A binder for the SH3 domain of Caenorhabditis elegans PEX13 faced a problem of mixed chemistry: a polar, acidic loop lay beside hydrophobic side chains, and a single surface had to suit both. The binder here was a nanobody. All structures and effects on binding were computed, and none was tested experimentally.

The target sequence was: APHYTAQALFDFQASNEQELSFMNGETLRVAPKEEQPRVRGWLLASVADGSRIGLVPINYVRIVGK

The starting nanobody, numbered sequentially along its chain, was: EVQLQASGGGLVQAGGSLRLSCAASGSILDFFSMAWYRQSPGKERELVAKSFFGRPSYADSVKGRFTISNDAAKNTVDLQMNSLKPEDTAVYYCNARLLVLGRRAGPEDDVWGQGTQVTVSS

This is the structural model for those sequences.
């Protein structure tokens, strides 16, 4: 299934290993729906080069395309 | 509470294969990390393979020989071990880390199974 491209709207600093840190304006790749864990308010995403993966708050990112 | 049960160990000749399974009492979708560790007598427990949000990674000593995978039908995380060597002899333990939201992780979110012995003879 396709992933989505998102852009970070704020800085976010992970509070634990399951969360992904990112900077305002950073491009993120949002995992397909079938790969999303069942957690409300969070999305599984990776950084653009795929080197880091974790949960991001849904309201800290904006989907900008595929 | 979530429990893990490892199985599949045994005696095998060098060059052989074994498949270990780690069965979870709850859904494996509740974990962000599942891993296999091993420990030989007198040595520290070492990470062998890890599935982090479904992304596998491996210790250098087992890359290309071992494969970690999820089995949704059995609700297990498996370790396929090929081209086994005597130095792979160890007790193998599975570990899982529960998704934790809005709080700090505690000891109860880091679950370990009982070990399963793998013995590789020359």
């Amino acid at each position: 299934a396709p992933h989505y491209t998102a852009q970070a709207l704020f800085d976010f600093q992970a509070s634990n290993e399951q969360e992904l840190s990112f900077m305002n304006g950073e491009t993120l790749r949002v995992a397909p729906k079938e790969e999303q864990p069942r957690v409300r308010g969070w999305l599984l995403a990776s950084v653009a080069d795929g080197s880091r993966i974790g949960l991001v708050p849904i309201n800290y990112v904006r989907i900008v395309g595929k | 509470e979530v429990q893990l049960q490892a199985s599949g160990g045994g005696l095998v000749q060098a060059g052989g294969s074994l498949r270990l399974s780690c069965a979870a009492s709850g859904s494996i979708l509740d974990f962000f990390s599942m891993a296999w560790y091993r420990q030989s007598p007198g040595k520290e427990r070492e990470l062998v393979a890890k599935s982090f949000f479904g992304r596998p990674s491996y210790a250098d000593s087992v890359k290309g020989r071992f494969t970690i995978s999820n089995d949704a039908a059995k609700n297990t995380v498996d370790l396929q071990m090929n081209s086994l060597k005597p130095e792979d002899t160890a007790v193998y333990y599975c570990n899982a880390r529960l998704l934790v939201l809005g709080r700090r992780a505690g000891p109860e979110d880091d679950v370990w199974g009982q070990g399963t012995q793998v013995t590789v003879s020359s």

Each round mutated the best design so far, called the reference.

The first round changed R to Q at position 55, in CDR2. The arginine had hydrogen-bonded to the backbone of target G50 and rested against target I53. With this mutation, the complex was predicted to form about as readily, and the reference stayed. Glutamine kept both contacts, suggesting that the charge was dispensable.

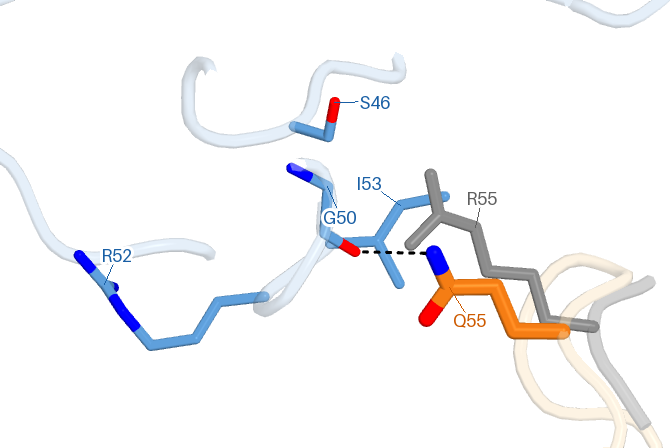
R to Q at position 55 near target G50 and I53, with the old side chain gray, the new one orange and target residues blue. The close-ups each come from a single predicted structure, whose polar contacts are dashed; the discussion ignores those that don't recur across predictions.

Next came F to I at position 52, a CDR2 residue that leaned on target I53. In this variant, the modeled interaction was roughly preserved, and the reference stood. Isoleucine found no lasting contact, but new hydrogen bonds from binder D30 and L98 to target R38 and Q18 may have compensated.

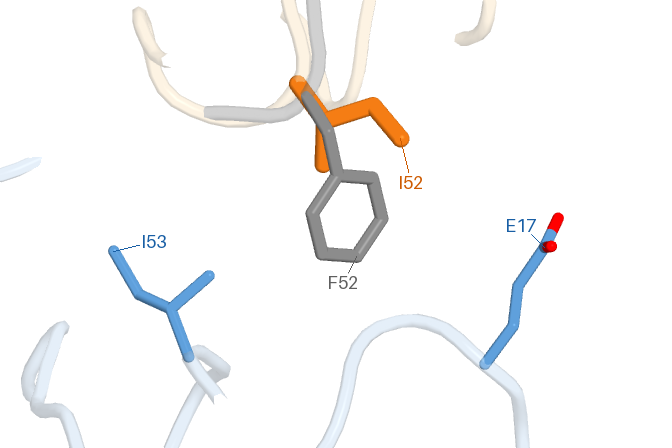
F to I at position 52, with target E17 and I53.

Round three combined L to F at position 29, F to V at 53 and L to P at 99. Both leucines had only grazed the target, while F53 lay against target Q18, L44, G54 and L55. Predicted binding was impaired, and the mutations were dropped. No reliable pose emerged, so losing the broad aromatic contact was only one possible cause.

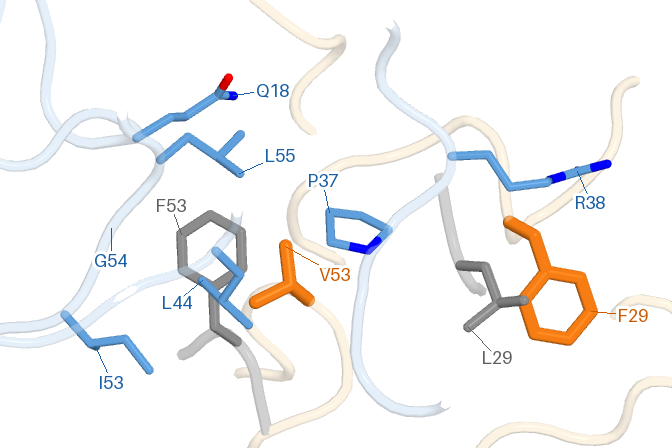
F to V at position 53 and L to F at 29, with target Q18, R38, L44 and L55.

Round four changed L to P at position 101, in CDR3, where leucine touched target V39. The complex was expected to form more readily, and this became the reference. Proline kept V39 and added target W42, while binder L99, R103 and R104 gained contacts. Proline rings suit aromatic surfaces, and this one may also have steadied the loop.

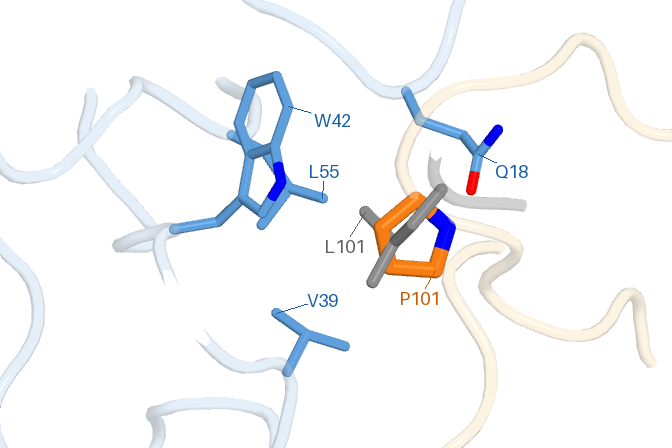
L to P at position 101, with target V39 and W42.

Round five brought P to T at position 56, L to I at 99 and R to P at 104. P56 had no stable contact, L99 touched target P37, V39 and L55, and R104 met target N16. The computed interaction was weakened, so the reference held. Isoleucine lost target L55, proline only brushed the polar loop, and binder F52 left target I53. Contacts appeared elsewhere, and no single mutation could be blamed.

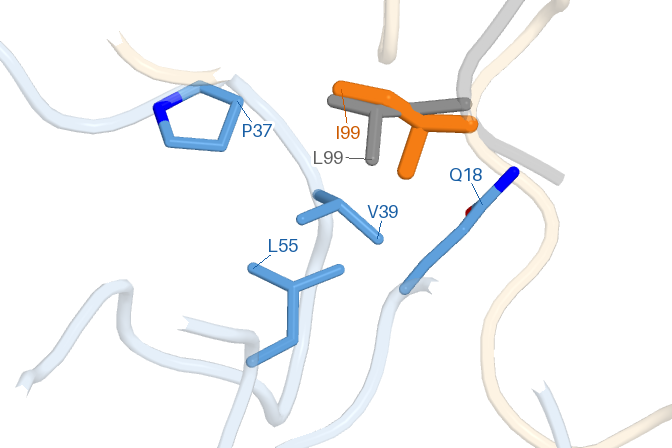
L to I at position 99, with target P37, V39 and L55.

Round six changed only L to H at position 99, on that same hydrophobic patch. Predicted binding was impaired, and leucine stayed. Histidine kept target P37 and V39 but lost L55, and the neighboring CDR3 contacts shifted. Its polar ring was probably a poorer match for these nonpolar residues.

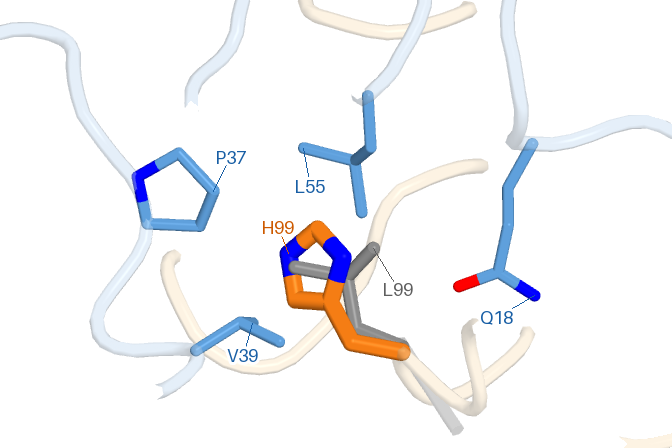
L to H at position 99, with target P37, V39 and L55.

Round seven made S to L at position 27, F to A at 52 and L to E at 99. S27 had no persistent contact, F52 touched target I53, and L99 covered the patch. The complex was predicted to form far less readily, and the variant was discarded. It had no dependable pose, though a charge against hydrophobic residues was a plausible liability.

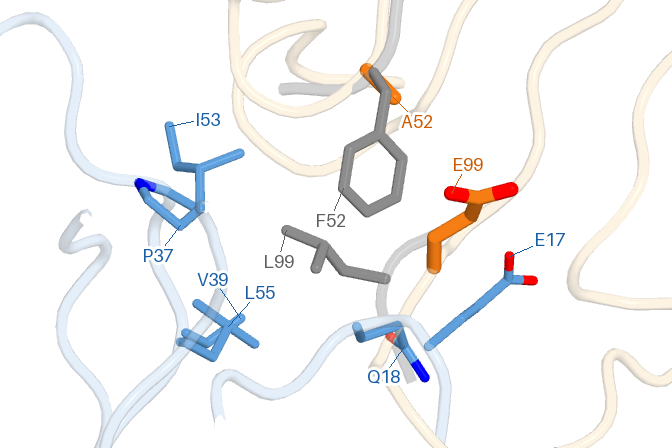
L to E at position 99 and F to A at 52, laid onto the earlier design's pose, with target P37, V39, I53 and L55.

Round eight joined M to L at position 34, L to I at 99 and V to N at 100. M34, in CDR1, made no regular contact, L99 sat on the patch, and the V100 backbone hydrogen-bonded to target Q18. The modeled interaction was strengthened, and all three entered the reference. L34 stayed clear of the target and N100 kept the backbone bond. Isoleucine again lost target L55, but binder P101 now reached it, along with target Q18 and E19. The loop may have settled better, though credit could not be divided.

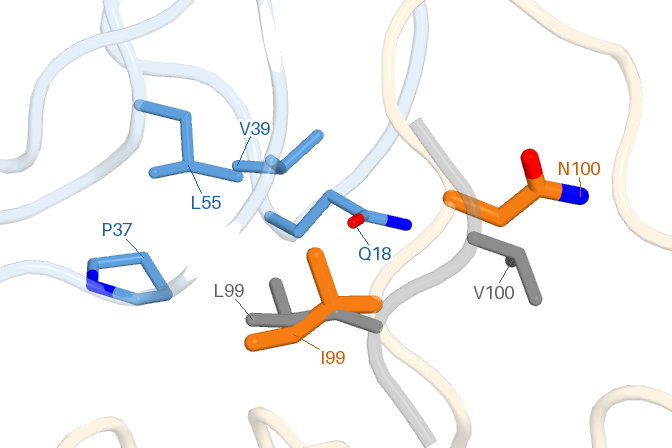
L to I at position 99 and V to N at 100, with target Q18, P37, V39 and L55.

Round nine made F to L at position 53, R to L at 55 and R to K at 97. These residues had supplied, respectively, broad packing, the bond to target G50 and a salt bridge to target E17. Predicted binding was severely impaired, and the reference remained. The leucine at 53 lost target Q18 and L55, the one at 55 could not form the side-chain hydrogen bond, and lysine hardly reached E17. Loosening three anchors together probably explained the drop.

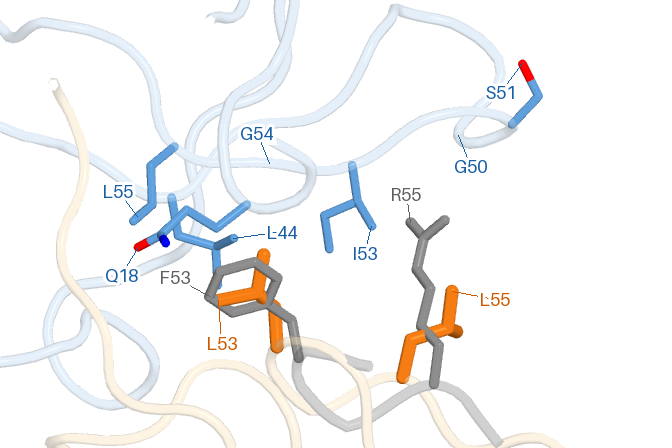
F to L at position 53 and R to L at 55, with target Q18, L44, G50, I53 and L55.

Round ten changed R to K at position 97, L to P at 98 and I to Y at 99. R97 paired with target E17, L98 skimmed target Q18, and I99 touched target P37 and V39. The complex was expected to form more readily, making this the reference. This time lysine both lay against E17 and kept the salt bridge. P98 still only skimmed Q18, while tyrosine spanned P37, V39 and target L55. Fuller coverage and a stiffer loop may both have helped.

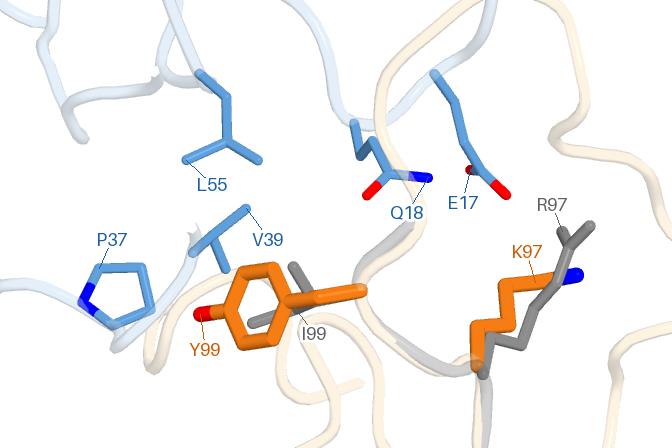
I to Y at position 99 and R to K at 97, with target E17, P37, V39 and L55.

Round eleven changed F to N at position 52, beside target I53. The computed interaction was weakened, and phenylalanine was retained. Asparagine only brushed target E17, and binder F53 lost target L55. Since isoleucine had been tolerated without touching I53, hydrophobic bulk here may have mattered for supporting F53.

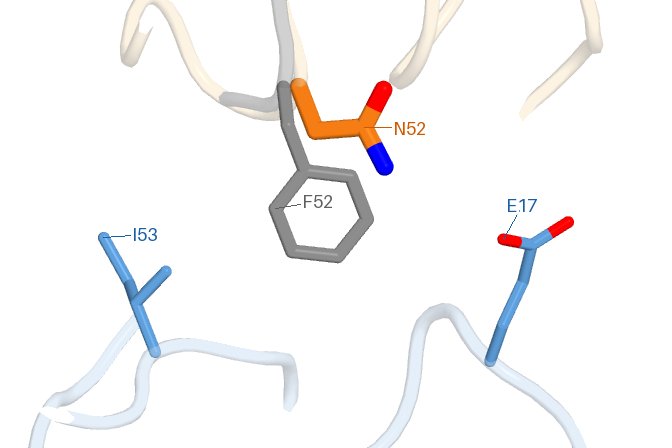
F to N at position 52, with target E17 and I53.

Round twelve changed Y to N at position 99, where the ring spanned the patch. Predicted binding was greatly impaired, so tyrosine stayed. Asparagine reached only target V39, and binder K97 lost its salt bridge. A small polar residue apparently could neither cover the patch nor hold the loop in place.

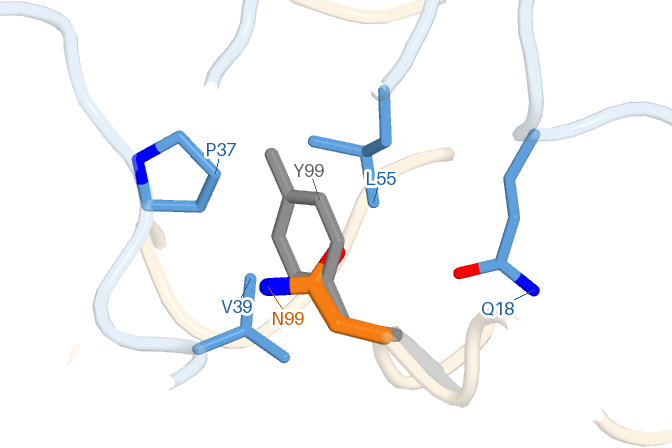
Y to N at position 99, with target P37, V39 and L55.

Round thirteen combined F to W at position 32, R to K at 55 and Y to Q at 99. F32, in CDR1, lay against target E17 and Q18, R55 bonded to target G50, and Y99 covered the patch. The complex was predicted to form much less readily, leaving the reference unchanged. Tryptophan kept both contacts, K55 switched to the backbone of target S51, and glutamine lost target V39. Binder K50 replaced K97 at E17. This resembled the previous round, implicating position 99 without isolating it.

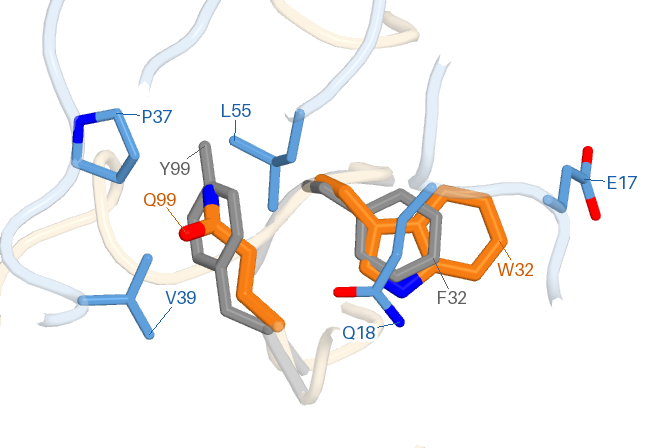
Y to Q at position 99 and F to W at 32, with target E17, Q18, P37, V39 and L55.

Round fourteen made F to L at position 32, N to V at 100 and P to I at 101. F32 touched target E17 and Q18, the N100 backbone bonded to Q18, and P101 nestled among target Q18, V39, W42 and L55. The modeled interaction was sharply weakened, and none was kept. The first two positions held their contacts, but isoleucine retained only V39, and CDR2 lost some packing. Removing proline was the likeliest cause, consistent with round four.

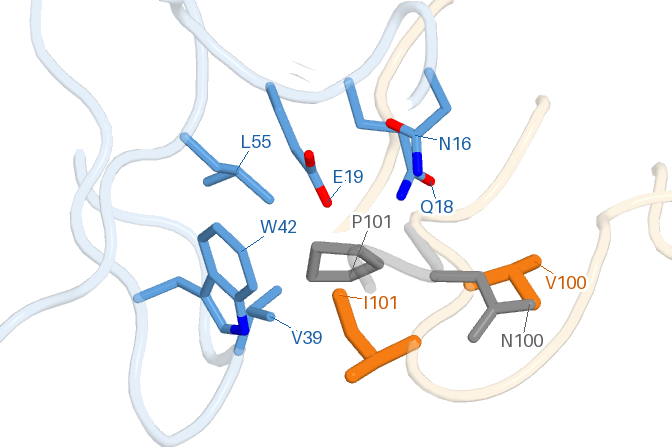
P to I at position 101 and N to V at 100, with target Q18, V39, W42 and L55.

Round fifteen changed only R to K at position 55, which contacted target G50 and I53. Predicted binding was impaired, and arginine stayed. Lysine kept its charge but made no lasting contact. Given the glutamine result, hydrogen-bond geometry seemed to matter more than charge.

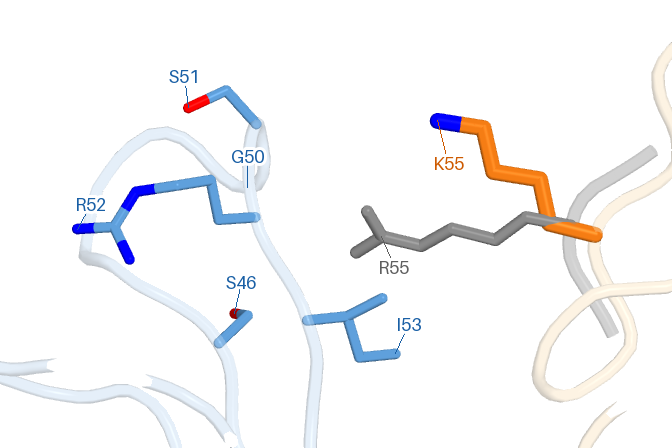
R to K at position 55, with target G50, S51 and I53.

Round sixteen made K to Y at position 97, P to L at 98 and Y to D at 99. K97 paired with target E17, P98 grazed target Q18, and Y99 covered the patch. The complex was expected to form far less readily, and the reference held. No trustworthy pose emerged, but removing the positive charge and offering the patch an acid were both plausible causes.

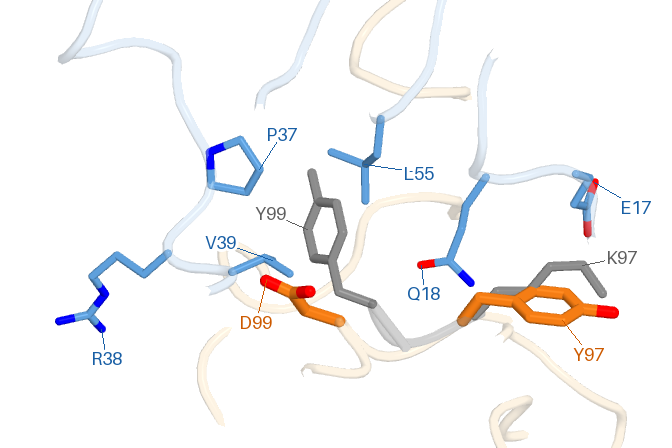
Y to D at position 99 and K to Y at 97, laid onto the earlier design's pose, with target E17, P37, V39 and L55.

The best design overall came from round ten, carrying L34, K97, P98, Y99, N100 and P101. It had a confidently modeled interface and far better predicted binding than the start.

Its sequence was: EVQLQASGGGLVQAGGSLRLSCAASGSILDFFSLAWYRQSPGKERELVAKSFFGRPSYADSVKGRFTISNDAAKNTVDLQMNSLKPEDTAVYYCNAKPYNPGRRAGPEDDVWGQGTQVTVSS

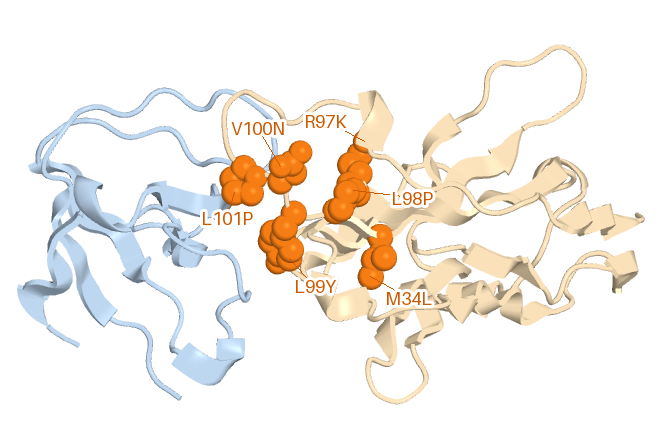
The whole final complex, with the target pale blue, the binder pale orange and side chains differing from the start as orange spheres.

The predictions favored a large hydrophobic or aromatic side chain at binder position 99, over target P37, V39 and L55, and proline at 101, against target W42. At the polar loop, the favored designs kept a positive residue at 97 for target E17, an aromatic ring at 32, and a backbone hydrogen bond from 100 to target Q18. In CDR2, they kept hydrophobic bulk at 52 and phenylalanine at 53, while arginine or glutamine at 55 could bond to the target G50 backbone. Several of these preferences rested only on combined mutations. The clearest things to avoid, by these predictions, were histidine or small polar residues at 99, asparagine at 52 and lysine at 55.